The target is the molybdopterin synthase sulfur carrier subunit of a Planctomycetaceae bacterium, and the binder is a 118-residue nanobody (VHH).

Target sequence: MVTIRLPESLAKYCGGRRDQQVGVGTVAAAIDELVDSFPDIGSRVLDESGRLRVHLMVLCNDQAVRPGDFETQELVDGDELSLLFLAGGG

Starting nanobody: EVQLVESGGGLVQPGGSLRLSCAASGYTGIILIAGWYRQAPGKGREFVAAINIDDYTEYADSVKGRFTISRDNSKNTVYLQMNSLRAEDTAVYYCAALILSRGVRSYWGQGTQVTVSS

Computed backbone of the complex, before any changes:
Amino acid sequence: MVTIRLPESLAKYCGGRRDQQVGVGTVAAAIDELVDSFPDIGSRVLDESGRLRVHLMVLCNDQAVRPGDFETQELVDGDELSLLFLAGGG
Amino acid sequence: EVQLVESGGGLVQPGGSLRLSCAASGYTGIILIAGWYRQAPGKGREFVAAINIDDYTEYADSVKGRFTISRDNSKNTVYLQMNSLRAEDTAVYYCAALILSRGVRSYWGQGTQVTVSS
Repeated sequence: MVTIRLPESLAKYCGGRRDQQVGVGTVAAAIDELVDSFPDIGSRVLDESGRLRVHLMVLCNDQAVRPGDFETQELVDGDELSLLFLAGGG
Repeated sequence: EVQLVESGGGLVQPGGSLRLSCAASGYTGIILIAGWYRQAPGKGREFVAAINIDDYTEYADSVKGRFTISRDNSKNTVYLQMNSLRAEDTAVYYCAALILSRGVRSYWGQGTQVTVSS
């Protein structure tokens, strides 16, 4: 399992919990599973083309994931993805 | 100490142009995302534009087609080219950056005033 840690401001779209569990796969697949589980978060994290919004960043175990690597970077059991806003939410 | 310093603000007539700059210094990591926000008197701070490390950009609907965000990594500087300025663009413009060093943190500049008036 992989843990997605959300910015505090988005927890309300996921039942009030900042931490969400998803299956292993790519970074992109993890985000897609989150949105499938909680559709109301979709427009807050994805643009109309299905890409992560530019003012959000993904870290895997505190290491930046380039947007160009989302479809190819594989996750392993126990990994933590953090979603961070440009302004706020640190 | 990380510093973001905005410049390029000023007084301009409607239809005019300004170019804002945001120089970043005092860090040893990388800028993951940089962007601009603005705040008009009596209003909340609103998103204007952002650019990420792969040069993807996003703009607020109110500025699309008029404003362009860009960056020059060799100078650690982010720019906002503002064209076709309107009175409603009058605000303090703030640079923001999400920077990775030993951790990831957001930083704000002190702001630069843009006034559009005839």

The site takes in the target's stretch from Arg53 to Met57, the segment from Ala64 to the helical Pro67 and Gly68, and the tail around Leu86. It is largely nonpolar, with arginines and available backbone groups mixed in. All three binder CDRs and part of the framework meet it. Numbering is sequential along each chain and follows no antibody scheme.

All structures and effects described here are computed predictions, plausible but unverified by experiment. Each mutant is made from the best design so far, called the parent sequence.

## Mutant 1: position 52

The prediction for p.Asn52Asp is that binding is down. This CDR2 residue rests against target Val54 in either form, but nearby binder Asp54 loses its hydrogen bond to the backbone of target Gly68. An extra negative charge may unsettle an already acidic loop.

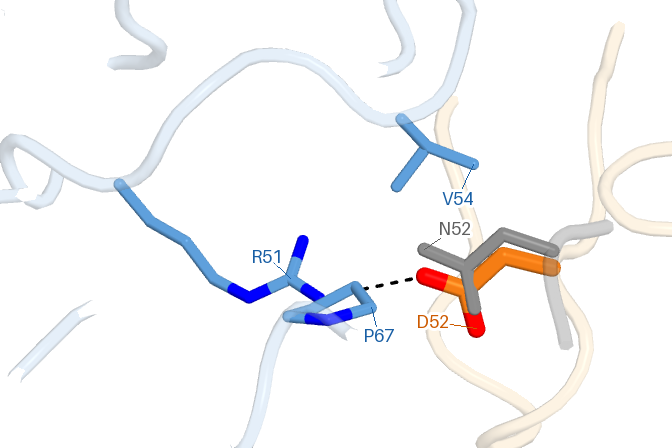
Close-up of p.Asn52Asp, with the old side chain in gray, the new one in orange, and target Arg51, Val54 and Pro67 in blue. These views use one predicted model apiece and draw its polar contacts as dashes; some don't hold up in repeat predictions, and the text doesn't count them.

## Mutant 2: position 51

In the model, p.Ile51Phe appears detrimental to binding. Both side chains at this CDR2 position only graze target Val54. Binder Tyr37 gains a hydrogen bond to target His55, while binder Leu98 loses target Leu86, so the ring probably acts indirectly by shifting its neighbors.

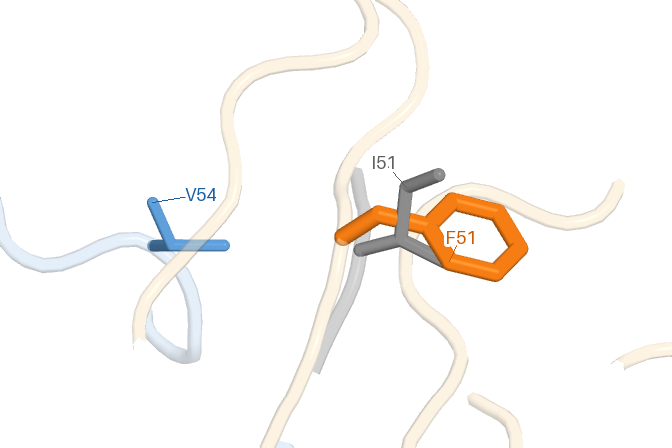
The p.Ile51Phe mutation beside target Val54.

## Mutant 3: positions 34, 35, 51 and 58

After p.Ala34Val + p.Gly35Tyr + p.Ile51Val + p.Glu58Tyr, predicted binding is far worse than that of the parent sequence. No reliable complex emerges. The set removes binder Glu58's salt bridge to target Arg53 and adds CDR1 bulk near target Leu86, but this mutant cannot separate those effects.

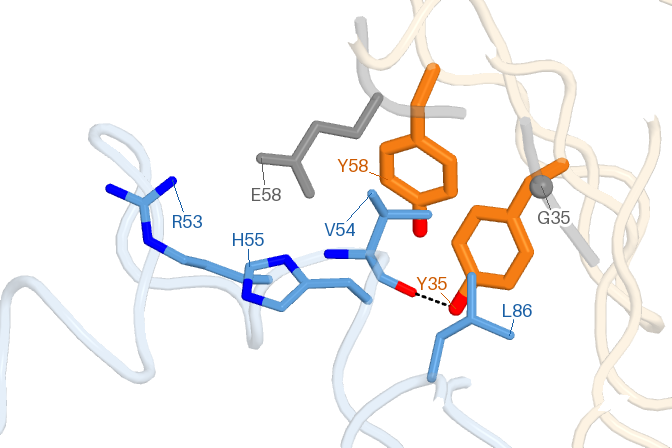
Mutations p.Glu58Tyr + p.Gly35Tyr with target Arg53, Val54, His55 and Leu86.

## Mutant 4: position 106

The p.Ser106Asp mutation makes essentially no difference to computed binding and is not kept. In CDR3, serine's hydrogen bond to the backbone of target Leu86 gives way to bonds with the backbone of target Ala87 and Gly88. Binder Ile53 gains contacts while binder Ala96, Leu98 and Val104 lose some, suggesting an even trade.

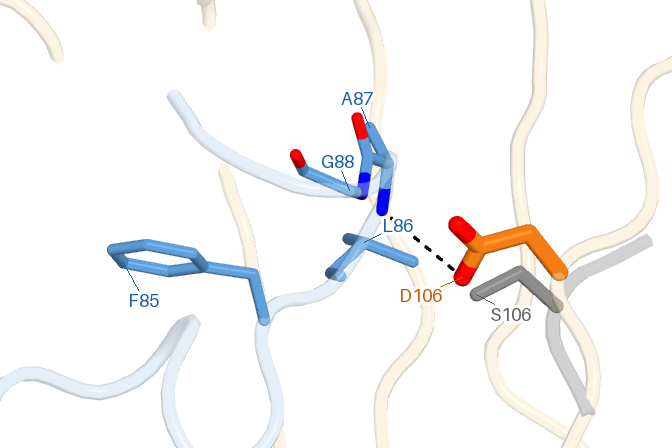
The p.Ser106Asp mutation along target Phe85 to Gly88.

## Mutant 5: position 52

For p.Asn52Ile, the predicted call is that binding is sharply down. Asparagine lies against target Val54, whereas the isoleucine mutant cannot be placed with confidence. Despite that nonpolar neighbor, CDR2 may need the neutral amide to hold its shape, which would also fit the aspartate result.

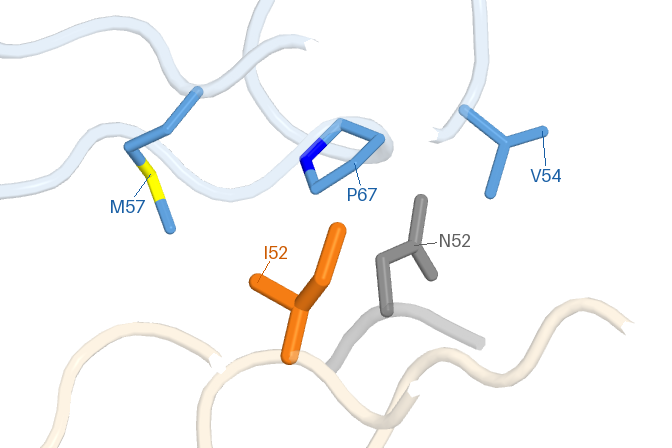
The p.Asn52Ile mutation with target Val54, Met57 and Pro67.

## Mutant 6: position 56

As modelled, p.Tyr56Trp appears beneficial to binding. The CDR2 tyrosine leans on target Pro67, and tryptophan keeps that contact while extending to target Gly68. The broader ring probably covers more of the proline and the exposed glycine backbone. This mutant becomes the parent sequence.

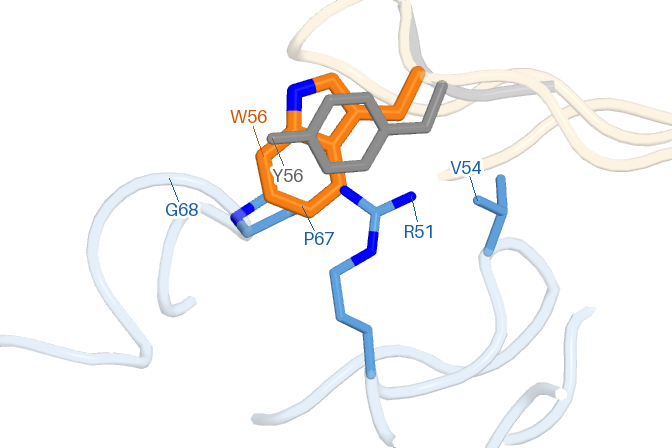
The p.Tyr56Trp mutation with target Arg51, Val54, Pro67 and Gly68.

## Mutant 7: position 35

After p.Gly35Met, expected binding is worse than that of the parent sequence. The CDR1 glycine scarcely reaches target Leu86, whereas methionine presses against both it and target His55. However, binder Ile33 and Tyr37 lose Leu86, and Tyr37 also loses target Ala87. The new side chain seems to displace useful packing.

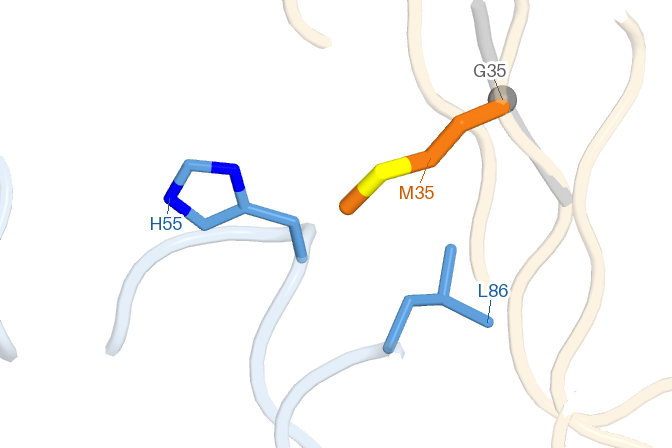
The p.Gly35Met mutation beside target His55 and Leu86.

## Mutant 8: position 35

The p.Gly35Ile mutation makes predicted binding weaker. Isoleucine meets target Leu86, but binder Ile33 and Tyr37 lose the same contacts as with methionine. New links from binder Ser106 and Trp108 to the target's tail apparently do not compensate. With these neighbors, glycine may leave needed room for the tail.

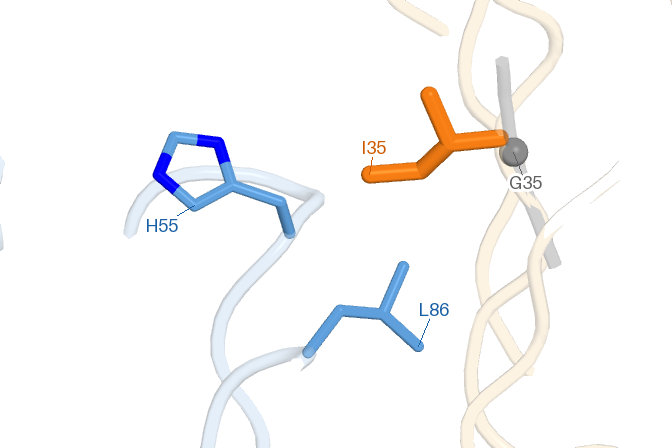
The p.Gly35Ile mutation beside target His55 and Leu86.

## Mutant 9: positions 34, 35, 54 and 56

The computed call for p.Ala34Trp + p.Gly35Ile + p.Asp54Glu + p.Trp56Ile is that binding is far down. The pose is too uncertain to read contacts from. The set repeats the unfavorable binder Ile35 and removes the ring covering target Pro67 and Gly68, though no single mutation can be blamed.

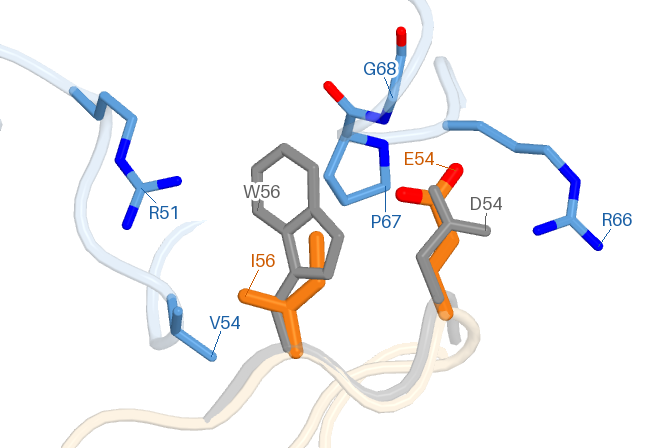
Mutations p.Asp54Glu + p.Trp56Ile, laid onto the earlier design's pose, with target Arg66, Pro67 and Gly68.

## Mutant 10: position 97

In the prediction, p.Ala97Leu appears inconsequential for binding. Either CDR3 residue only brushes target Leu86, so the added bulk probably points away from the interface. The parent sequence keeps alanine.

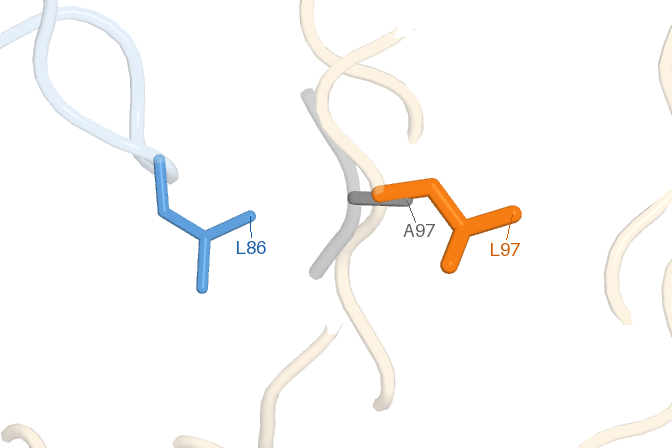
The p.Ala97Leu mutation with target Leu86.

## Mutant 11: position 58

With p.Glu58Tyr, modelled binding is far worse than that of the parent sequence. The CDR2 glutamate forms a salt bridge with target Arg53 and a hydrogen bond to the backbone of target Val54. Tyrosine yields no dependable pose, probably because a bulky neutral ring cannot replace that carboxylate. This loss could be enough to explain mutant 3.

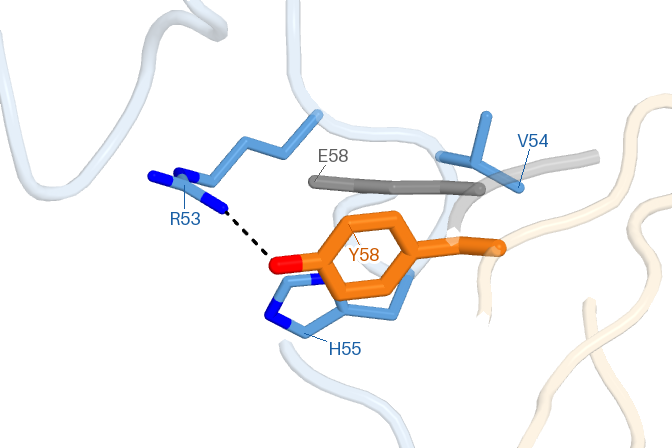
The p.Glu58Tyr mutation with target Arg53, Val54 and His55.

## Mutant 12: position 98

The p.Leu98Asn mutation is expected to make binding weaker. This CDR3 position still touches target Met57 and Leu86 and adds hydrogen bonds to the backbone of target Phe85 and Ala87. Elsewhere, despite some gains, packing against target Pro67, Leu84 and Ala87 is reduced. The new bonds may not repay the cost of burying an amide among nonpolar side chains.

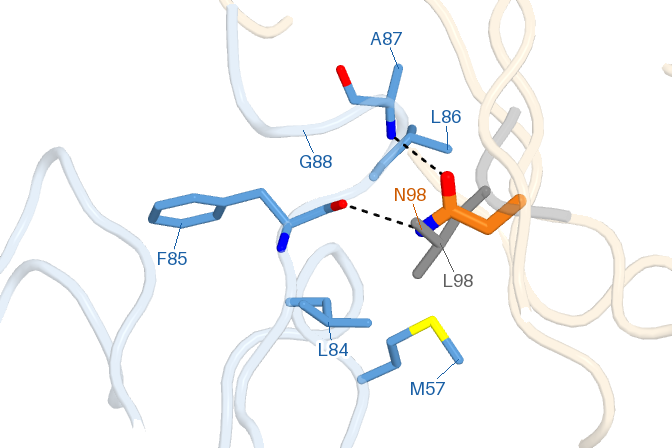
The p.Leu98Asn mutation with target Met57 and Leu84 to Gly88.

## Mutant 13: positions 32, 33, 53 and 57

For p.Leu32His + p.Ile33Ser + p.Ile53Val + p.Thr57Val, the prediction is that binding is steeply down. Binder Ile33 spans target His55, Leu56, Met57 and Leu86, while serine only skims Leu86. Shortening binder Ile53 also gives up target Pro67. Lost nonpolar packing is a likely cause, although no mutation is tested alone.

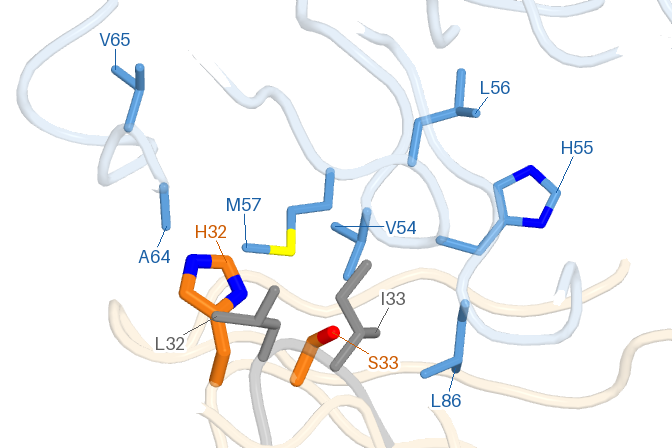
Mutations p.Ile33Ser + p.Leu32His with target His55, Leu56, Met57, Ala64 and Leu86.

## Mutant 14: positions 33, 52, 56 and 96

In the model, p.Ile33His + p.Asn52Val + p.Trp56Tyr + p.Ala96Ile appears highly detrimental to binding. The replaced residues touch the target around Met57, Pro67 and Leu86, and the mutant has no trustworthy placement. The result agrees with earlier preferences for binder Asn52 and Trp56, without showing which change matters most.

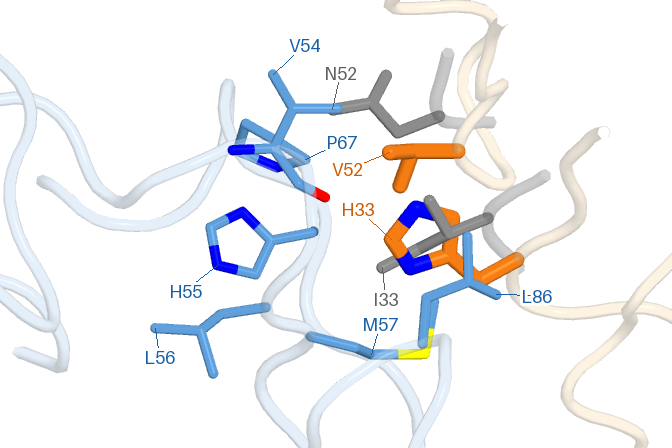
Mutations p.Ile33His + p.Asn52Val with target Val54 to Met57, Pro67 and Leu86.

## Mutant 15: position 56

After p.Trp56Arg, computed binding is worse than that of the parent sequence. The ring's contacts with target Pro67 and Gly68 disappear, and binder Asn52 also loses Pro67. The new arginine sits near target Arg51, so charge repulsion probably compounds the lost packing.

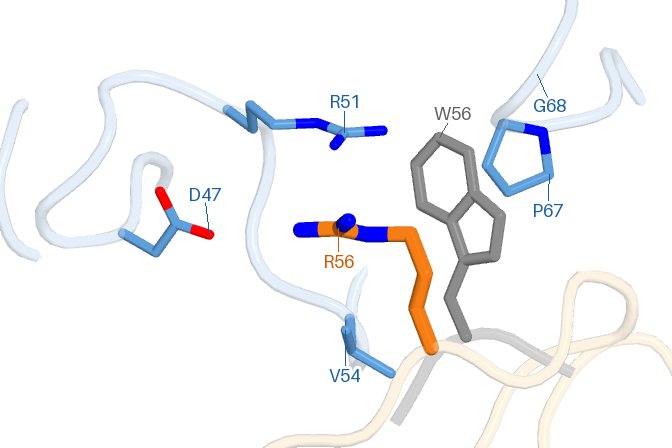
The p.Trp56Arg mutation with target Arg51, Pro67 and Gly68.

## Mutant 16: position 100

The p.Leu100Glu mutation makes predicted binding stronger. The CDR3 leucine has no consistent partner on the target, and glutamate only just reaches target Ala64, so the contacts do not explain the gain. A polar residue may simply suit the edge of the interface. Glu100 joins Trp56 in the parent sequence.

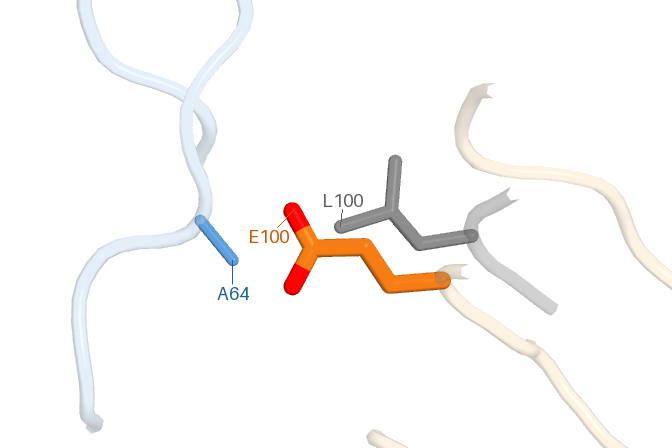
The p.Leu100Glu mutation with target Ala64.

## Mutant 17: positions 32, 35, 54 and 98

The computed call for p.Leu32Met + p.Gly35Met + p.Asp54Glu + p.Leu98Phe is that binding is far up. Binder Phe98 retains target Met57 and Leu86 and adds Leu84 and Phe85. Binder Met32 keeps target Met57 and Ala64 and reaches Arg66, while binder Met35 meets target His55 and Leu86. Binder Glu54 lies against target Pro67 and Gly68, giving up aspartate's salt bridge to Arg66 and hydrogen bond to Gly68.

Broader nonpolar packing plausibly contributes, as may new hydrogen bonds from binder Tyr37 and Glu58 to the target backbone, but no mutation can take sole credit. Met35, unfavorable alone, is either accommodated or outweighed here. All four mutations enter the parent sequence.

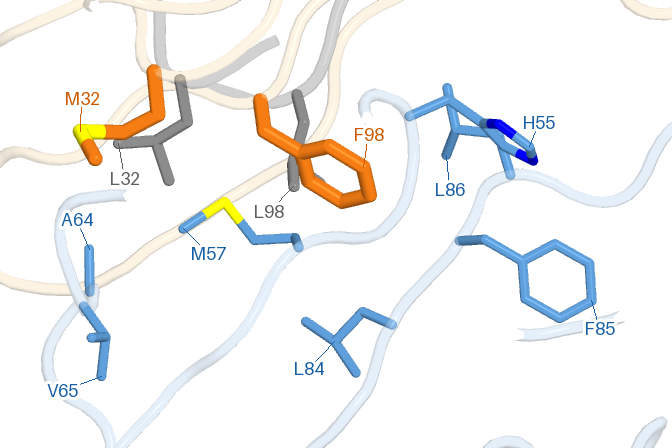
Mutations p.Leu98Phe + p.Leu32Met with target Met57, Ala64, Leu84, Phe85 and Leu86.

## Mutant 18: position 100

As modelled, p.Glu100Val appears inconsequential for binding. In the current parent sequence, glutamate touches target Ala64 and hydrogen bonds to its backbone. Valine keeps only the packing, and binder Val104 loses Ala64. Neither the charge nor that bond seems essential in this setting. Glu100 stays.

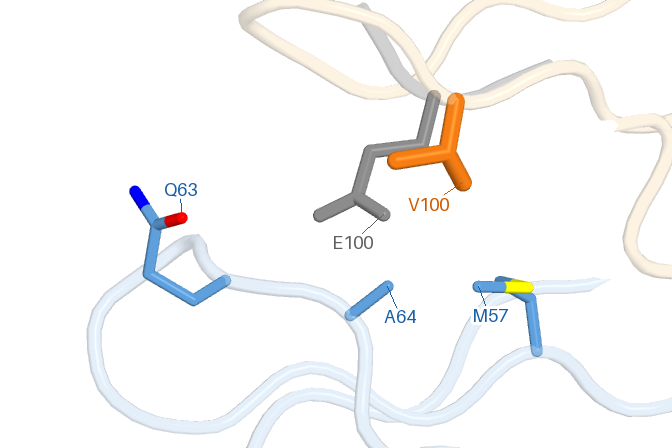
The p.Glu100Val mutation with target Met57, Gln63 and Ala64.

## The resulting design

The best design is mutant 17, predicted to bind far better than the start and modelled with a confident interface. It carries p.Leu32Met + p.Gly35Met + p.Asp54Glu + p.Tyr56Trp + p.Leu98Phe + p.Leu100Glu.

Final sequence: EVQLVESGGGLVQPGGSLRLSCAASGYTGIIMIAMWYRQAPGKGREFVAAINIEDWTEYADSVKGRFTISRDNSKNTVYLQMNSLRAEDTAVYYCAAFIESRGVRSYWGQGTQVTVSS

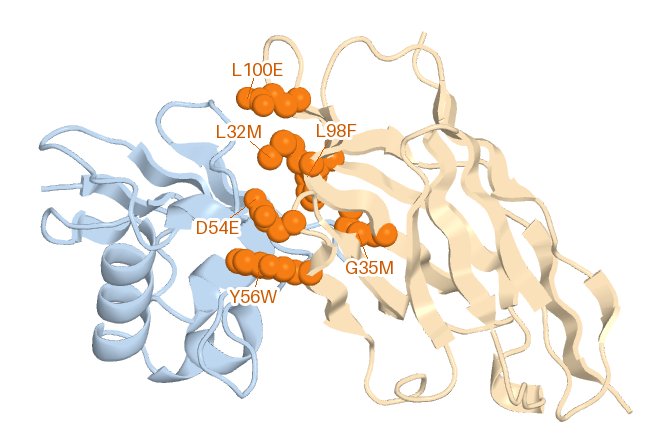
The whole final complex, with the target in pale blue, the binder in pale orange, and side chains that differ from the start as orange spheres.

## What the target wants

The predictions favor a nonpolar center over target His55, Met57 and Leu84 to Leu86, supplied by binder Met32, Ile33, Met35 and Phe98, with framework Tyr37 and Trp108 alongside. Support for the methionines and phenylalanine comes only as a group with Glu54. In binder CDR2, the predictions favor an acidic Glu58 facing target Arg53 and the adjoining backbone, a neutral Asn52 beside target Val54, and a broad aromatic Trp56 over target Pro67. Binder position 100 is more permissive: glutamate outperforms leucine, and valine later does about as well.

The predictions argue against tyrosine at binder position 58, aspartate or isoleucine at 52, phenylalanine at 51, and a positive charge at 56 near target Arg51. Polar replacements look unfavorable at binder position 98 and, on evidence from combined mutations only, at 33. Filling position 35 alone is also disfavored, apparently because its new contacts come at the expense of packing its neighbors already provide.